Fitting a nanobody to a sheet of rings and charges

Aromatic rings are most easily covered by other greasy groups, while charged side chains need either water or a polar partner. A site on a DUF2963 domain-containing protein from Candidatus Phytoplasma solani mixes the two across its strands and loops, so a binder had to accommodate both at once. All structures and binding outcomes here came from computation, not experiment.

The target sequence: MVRPLKTINNQRRIKKMQKAKEYQTINYQSDGKTINFIEEFDPSTDKPVKTTFYQSDGTTVDYISEFDPSTRKIVKVTNFQQDGTTVDSISDFDPSTGKKVKTINYRSDGTIIDIFNF

The starting nanobody, numbered sequentially rather than by an antibody scheme: QVQLVESGGGLVQAGGSLRLACIASGRPFSRFVMAWFRQAPGKEREFVAAIRRNGEFTYYGESVKGRFTISRDNAKNTVYLQMNRLKPEDTAVYFCAASDFLPPYYISADGFDFWGQGTQVTVSS

Computed backbone of the complex, before any changes:
């Protein structure tokens, strides 16, 4: 049995269309109940707008990917430290090309360690 | 800067095993998702395995699932690929790669920022 990142995605995306918050899916870890990640979708395009990945406990955020609502390309990734709330890094992407432009790495106190431009 | 150096490649008989290692230097290794890709002559680079930053989640390409195991040792800035029951079709240059994140469904080379130079694995029949 395959346990990939890809799981029971499509059934929920399509059928929850009436309410503002109906377009999301929850991907579960192999136990079928602990959250791996949550995807939020644009109801008009059926494309992701935000994906929140969790650590193995299913409650502490690991990182968040955000997508441009018009181009549907990735525009931002926010990585968190182990506490799930302190920003570890932010990467920005060009919304027209989807290419990474910059990563800012942070210390736990919020000051910048470095900036890497691509 | 981030530098990635692979080792452990070589020639092995079909059914045999190899263990690849990739040592990272520069920025803290623990901040990266790490992956292995491979490229056979005349083929596109193929996803083999990936491991998230804290080592709790691993991902495998379909052709290697059940035979290969990715692991990491953050204290040694090293990611490993244990390759068991090797087949001639596993013959390729194996590359270590690093990124800030993994996409949810399909892992491709385009998502990785830093790459090693590769190590050759040759599986003879």
């Amino acid at each position: 049995m395959v346990r990939p990142l890809k799981t029971i995605n499509n059934q929920r995306r399509i059928k929850k269309m009436q309410k503002a918050k109906e377009y999301q899916t929850i991907n579960y870890q192999s136990d079928g109940k602990t959250i791996n990640f949550i995807e939020e979708f644009d109801p008009s395009t059926d494309k992701p707008v935000k994906t929140t990945f969790y650590q193995s406990d299913g409650t502490t955020v690991d990182y968040i990917s955000e997508f441009d609502p018009s181009t549907r390309k990735i525009v931002k990734v926010t990585n968190f430290q182990q506490d799930g709330t302190t920003v570890d890094s932010i990467s920005d992407f060009d919304p027209s090309t989807g290419k990474k432009v910059k990563t800012i790495n942070y210390r736990s106190d919020g000051t910048i360690i470095d900036i890497f431009n691509f | 800067q981030v530098q990635l150096v692979e080792s452990g490649g070589g020639l092995v008989q079909a059914g045999g095993s190899l263990r690849l290692a990739c040592i990272a230097s520069g920025r803290p290794f623990s901040r990266f998702v790490m992956a292995w890709f491979r490229q056979a002559p005349g083929k596109e680079r193929e996803f083999v395995a990936a491991i998230r930053r804290n080592g709790e989640f691993t991902y495998y390409g379909e052709s290697v699932k059940g035979r290969f195991t990715i692991s990491r040792d953050n204290a040694k800035n090293t990611v490993y690929l244990q390759m068991n029951r090797l087949k001639p079709e596993d013959t390729a240059v194996y590359f270590c790669a690093a990124s800030d994140f993994l996409p949810p469904y399909y892992i491709s080379a385009d998502g990785f920022d830093f790459w090693g130079q590769g190590t050759q694995v040759t599986v003879s029949s």

Each round altered the incumbent, the best design so far. The first changed aspartate 100 to asparagine and aspartate 113 to proline. Both CDR3 residues had formed salt bridges with the target's Lys100. The predicted binding outcome, relative to the incumbent, was a loss. The complex could not be placed reliably, though removing both acids plausibly left that lysine without a partner.

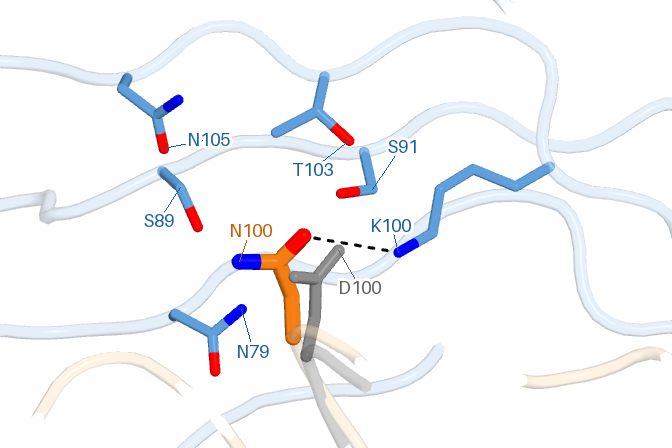
Aspartate 100 to asparagine near the target's Asn79, Ser91 and Lys100, with the old side chain gray, the new one orange and target residues blue. Throughout, dashed lines are the polar contacts of just the one model drawn; the text goes by what most predictions agree on, which may be fewer bonds.

Round two changed aspartate 100 to isoleucine. Besides its salt bridge, the aspartate had hydrogen-bonded to the target's Ser91 and, through its backbone, Asn79. This variant was predicted to be a weaker binder. Isoleucine rested against the target's Val77 and Lys100 but kept none of those bonds, suggesting that greasy contact was poor compensation.

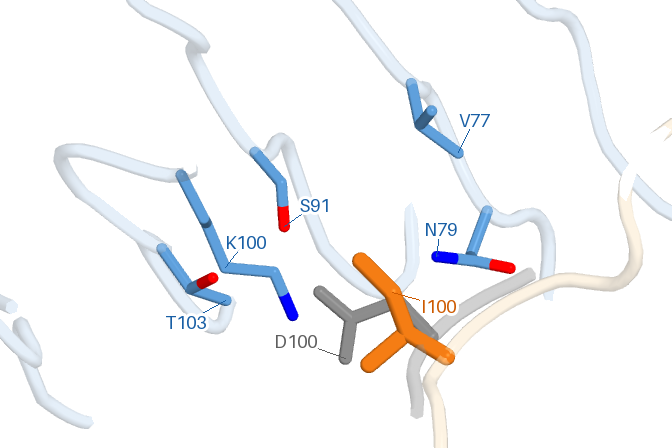
Aspartate 100 to isoleucine beside the target's Val77, Ser91 and Lys100.

Round three changed glutamate 56 to glycine in CDR2 and tyrosine 106 to lysine in CDR3. The glutamate had hydrogen-bonded to the target's Ser56, while the tyrosine had no lasting contact. With both in place, the binder roughly matched the incumbent in predicted binding. Glycine only grazed Ser56 and lysine found no partner, so the glutamate's bonds seemed dispensable in this combination.

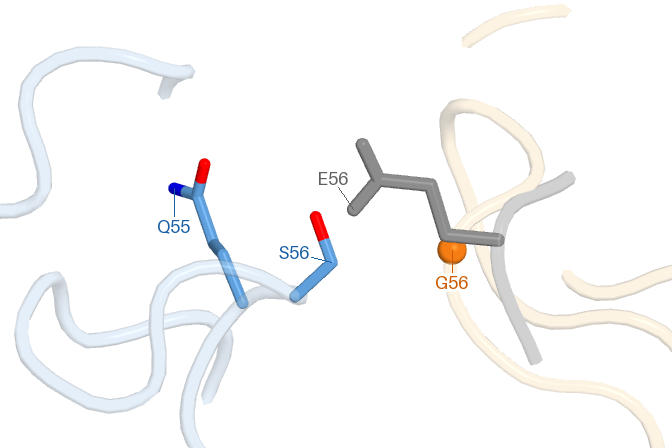
Glutamate 56 to glycine near the target's Gln55 and Ser56.

Round four changed phenylalanine 57 to valine, tyrosine 59 to phenylalanine and tyrosine 105 to asparagine. Phe57 had covered the target's Gln29, Asn36, Gln55 and Ser56, Tyr59 had no regular partner, and Tyr105 had met the target's Phe37 and Glu39. The variant was expected to bind far less avidly. No dependable structure emerged, though losing two contacting rings was a plausible cause.

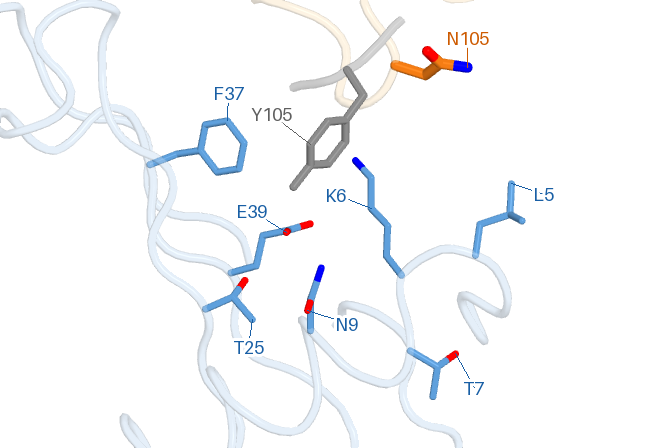
Tyrosine 105 to asparagine near the target's Phe37 and Glu39.

Round five changed phenylalanine 114 to glutamine, at a CDR3 position that had leaned on the target's Phe116. Predicted binding was about preserved. Glutamine made no persistent contact, so this pairing of rings probably contributed little.

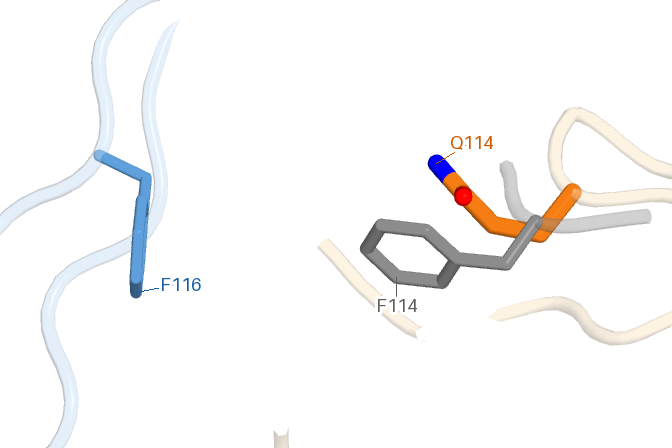
Phenylalanine 114 to glutamine beside the target's Phe116.

Round six changed arginine 27 to tyrosine, arginine 31 to leucine and arginine 52 to isoleucine. In CDR1, Arg27 had touched the target's Phe116 and Arg31 had paired with its Asp88, while Arg52 in CDR2 had paired with its Asp62. The result was a steep decline in predicted binding. The binding geometry became uncertain, perhaps because neutral replacements could not satisfy those aspartates.

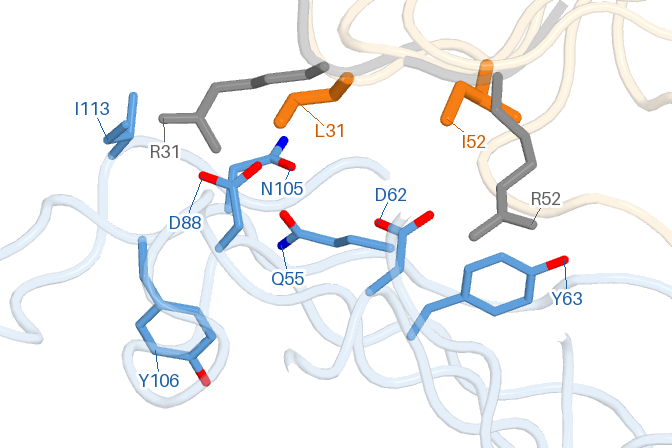
Arginine 31 to leucine and arginine 52 to isoleucine near the target's Asp88 and Asp62.

Round seven changed tyrosine 105 to arginine. The tyrosine had lain against the target's Phe37 and hydrogen-bonded to its Glu39. The predicted outcome was a wash. Arginine formed a salt bridge with Glu39, which apparently offset the lost ring contact.

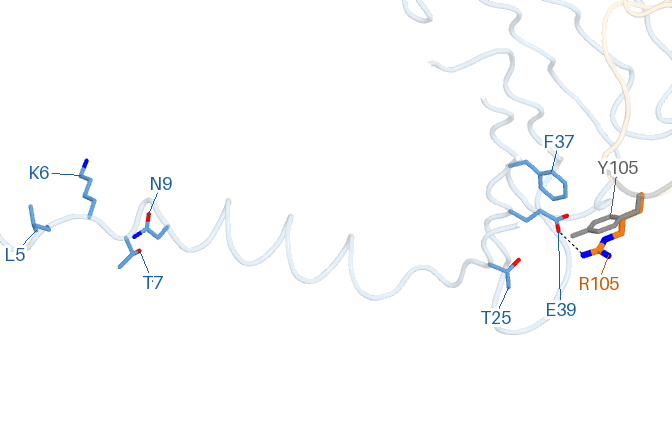
Tyrosine 105 to arginine beside the target's Phe37 and Glu39.

Round eight changed arginine 53 to histidine. This CDR2 arginine had bridged the target's Asp62 and Asp88 and hydrogen-bonded to the backbone of Asp62 and Phe80. The variant was modelled as a far weaker binder. It had no trustworthy docked structure, but in this setting the shorter, mostly neutral histidine may have been unable to replace that network.

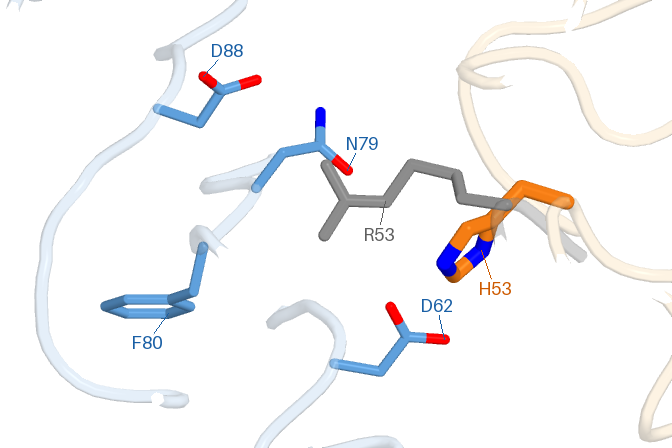
Arginine 53 to histidine among the target's Asp62, Asn79, Phe80 and Asp88.

Round nine changed arginine 31 to asparagine, phenylalanine 101 to valine and tyrosine 106 to phenylalanine. Arg31 had paired with the target's Asp88, Phe101 had nestled among its Tyr63, Ile74, Val77 and Phe93, and the binder's Tyr106 had been unengaged. The binder was predicted to underperform the incumbent. Its placement was unresolved, and either the lost charge or the smaller hydrophobic side chain could have been responsible.

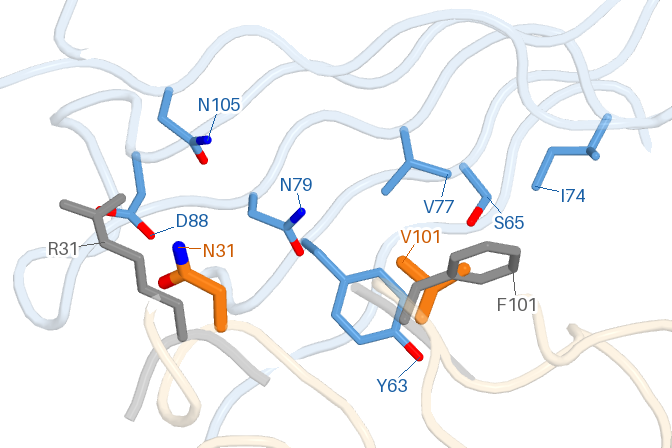
Phenylalanine 101 to valine and arginine 31 to asparagine near the target's Tyr63, Val77 and Asp88.

Round ten changed phenylalanine 57 to valine and tyrosine 105 to aspartate, at positions that had contacted the target's Gln55 and Ser56, and its Phe37 and Glu39, respectively. This design was expected to bind less avidly. Valine merely brushed the target, and aspartate held no contact. Reduced packing and an acid near Glu39 may both have hurt.

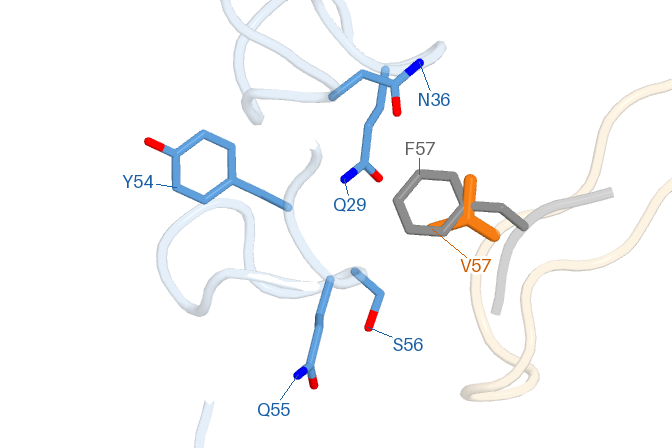
Phenylalanine 57 to valine near the target's Gln29, Asn36 and Ser56.

Round eleven changed asparagine 54 to phenylalanine, where the CDR2 asparagine had scarcely reached the target's Gln55. Predicted binding was greatly improved, and this became the incumbent. The ring settled against the target's Gln55, Asp62 and Gln82. Even polar side chains offer carbon stems and flat faces, and phenylalanine probably covered surface that asparagine had left unused.

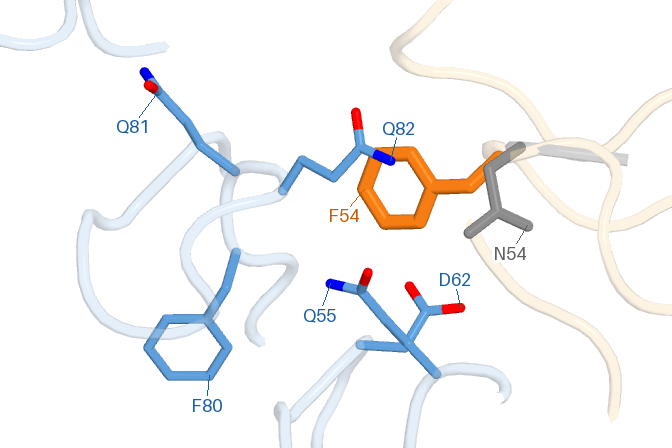
Asparagine 54 to phenylalanine beside the target's Gln55, Asp62 and Gln82.

Round twelve changed phenylalanine 54 to glycine, leucine 102 to phenylalanine and proline 104 to tyrosine. Phe54 had made the contacts just described, Leu102's backbone had bonded to the target's Tyr63, and Pro104 had sat against its Phe37 and Phe53. What followed was a large decline in predicted binding. Both new CDR3 rings kept their predecessors' contacts, but glycine had none and the binder shifted. Losing Phe54 likely mattered, though the added bulk may have too.

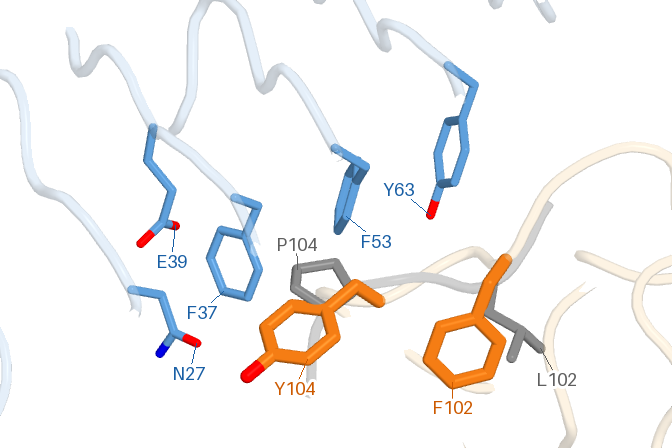
Proline 104 to tyrosine and leucine 102 to phenylalanine near the target's Phe37, Phe53 and Tyr63.

Round thirteen changed arginine 31 to lysine, phenylalanine 57 to isoleucine and serine 99 to asparagine. Arg31 had engaged the target's Asp88, Asn105 and Tyr106, Phe57 had touched its Gln29, Gln55 and Ser56, and Ser99 in CDR3 had no stable partner. The predicted outcome was a gain, making this the incumbent. Lysine kept the Asp88 salt bridge, isoleucine still met Gln55 and Ser56, and asparagine hydrogen-bonded to the target's Lys100. That bond may have helped, but no substitution was tested alone.

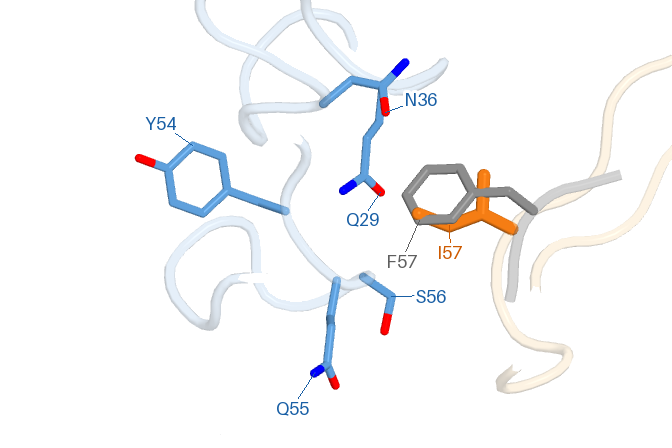
Phenylalanine 57 to isoleucine near the target's Gln29, Gln55 and Ser56.

Round fourteen changed tyrosine 105 to phenylalanine, removing the hydroxyl from a residue that had touched the target's Phe37 and bonded to its Glu39. The variant was computed to be a weaker binder. The ring now lay against the target's Glu39 and Pro48, without the hydrogen bond or the Phe37 contact. Together with the arginine result, this suggested that Glu39 favored a donor with enough reach.

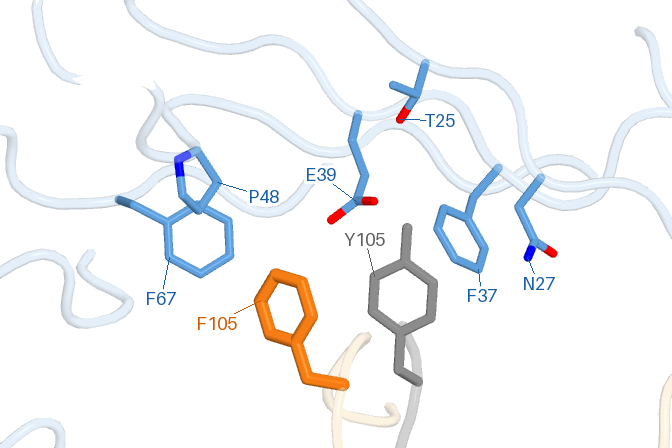
Tyrosine 105 to phenylalanine among the target's Phe37, Glu39 and Pro48.

Round fifteen changed glutamate 56 to glycine alone, at a position still hydrogen-bonded to the target's Ser56. The binder underperformed the incumbent in the prediction. Glycine lost that contact, and the binder's Phe54 traded the target's Asp62 for Gln81. Given round three, the cost seemed to depend on context, with the glutamate perhaps steadying the new ring.

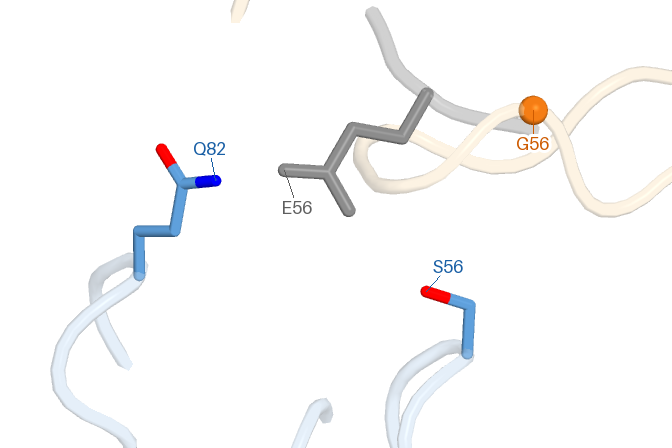
Glutamate 56 to glycine near the target's Ser56 and Gln82.

Round sixteen changed glutamate 56 to glycine and isoleucine 57 to asparagine. Both had touched the target's Ser56, and the isoleucine also its Gln55. The variant was expected to bind far less avidly. Asparagine kept only Ser56, Phe54 again left the target's Asp62, and the binder's Arg52 and Arg53 lost contacts. The drop exceeded that for glycine alone, suggesting that hydrophobic bulk at 57 supported the loop.

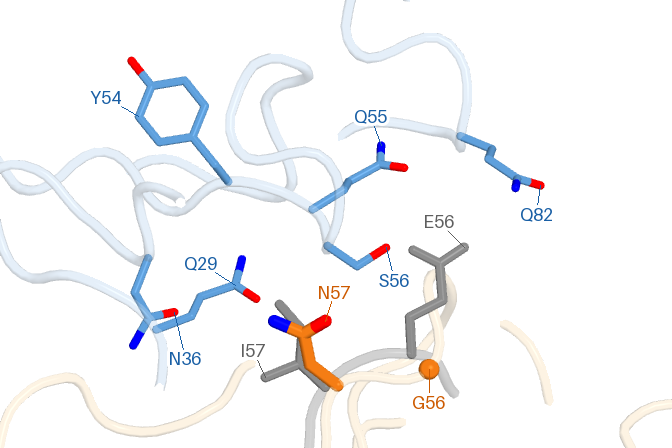
Isoleucine 57 to asparagine and glutamate 56 to glycine near the target's Gln55 and Ser56.

Round seventeen changed arginine 52 to leucine, leucine 102 to valine and aspartate 113 to leucine. Arg52 had engaged the target's Asn36, Phe53, Tyr54, Asp62 and Tyr63, Leu102's backbone had bonded to that Tyr63, and Asp113 had paired with the target's Lys100. Predicted binding was severely impaired. Valine kept the backbone bond, but Leu52 hardly reached Asp62 and Leu113 simply rested on the target's Lys100 and Phe118. The missing salt bridges were the likeliest cause.

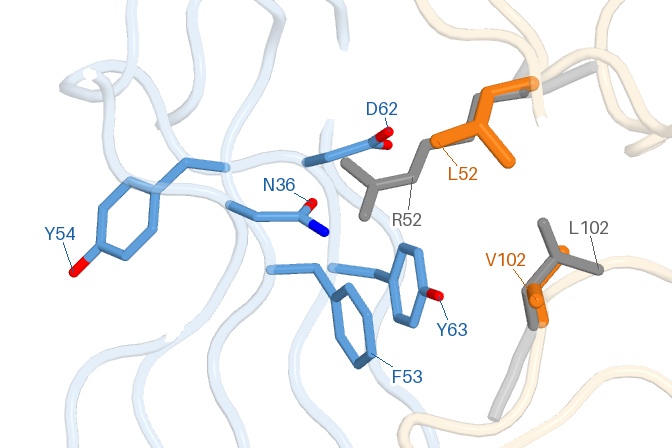
Arginine 52 to leucine and leucine 102 to valine near the target's Asp62 and Tyr63.

Round eighteen changed arginine 53 to histidine and glutamate 56 to glycine. Arg53 had bonded to the target's Asp62, Asn79, Phe80 and Asp88, and Glu56 to its Ser56. The pair brought an improvement in predicted binding and became the incumbent. Histidine hydrogen-bonded to Asp62 and Asn79 and leaned on the target's Tyr63, while glycine only skimmed Ser56. Each substitution alone had been a predicted loss, histidine on the starting design. The contacts did not explain the reversal, though a more flexible loop might have helped seat the histidine.

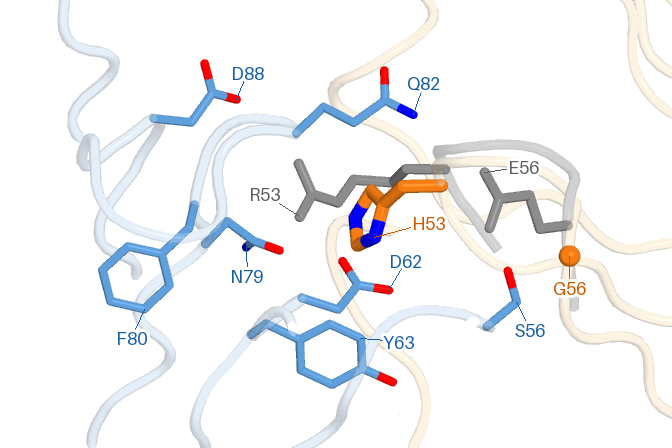
Arginine 53 to histidine and glutamate 56 to glycine near the target's Ser56, Asp62, Tyr63 and Asn79.

That design was the best overall, with a confidently modelled interface and far stronger predicted binding than the start. It carried Lys31, His53, Phe54, Gly56, Ile57 and Asn99.

Its sequence: QVQLVESGGGLVQAGGSLRLACIASGRPFSKFVMAWFRQAPGKEREFVAAIRHFGGITYYGESVKGRFTISRDNAKNTVYLQMNRLKPEDTAVYFCAANDFLPPYYISADGFDFWGQGTQVTVSS

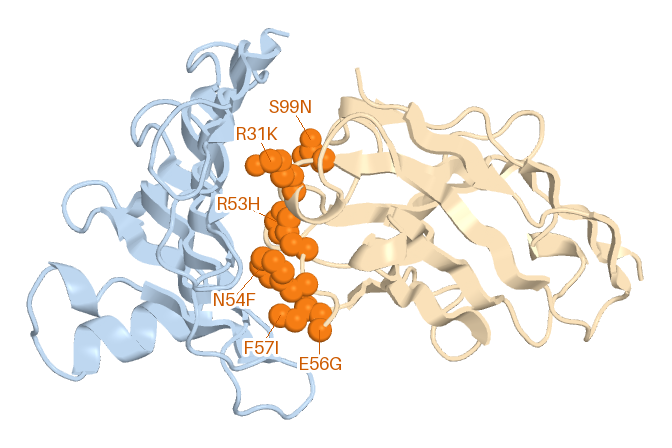
The whole final complex, with the target pale blue, the binder pale orange and side chains that differ from the start as orange spheres.

The predictions favored a binder that answered this target's charges while covering the surface between them. The clearest gain came from phenylalanine at binder position 54, against the target's Gln55, Asp62 and Gln82. Asp100 suited the target's Ser91 and Lys100, and position 105 wanted a long donor, tyrosine or arginine, for the target's Glu39.

Evidence from combined substitutions also favored a positive charge at 31 for the target's Asp88, arginine at 52 for its Asp62, and an acid at 113 for its Lys100. It supported a sizeable hydrophobic residue at 57 and phenylalanine at 101, in the patch around the target's Tyr63, whereas position 114 tolerated losing its ring. The changes to avoid were trading salt bridges for greasy side chains, shrinking 54 or 57 to small residues, and adopting His53 or Gly56 singly, since those two were favored only together in the remodelled CDR2.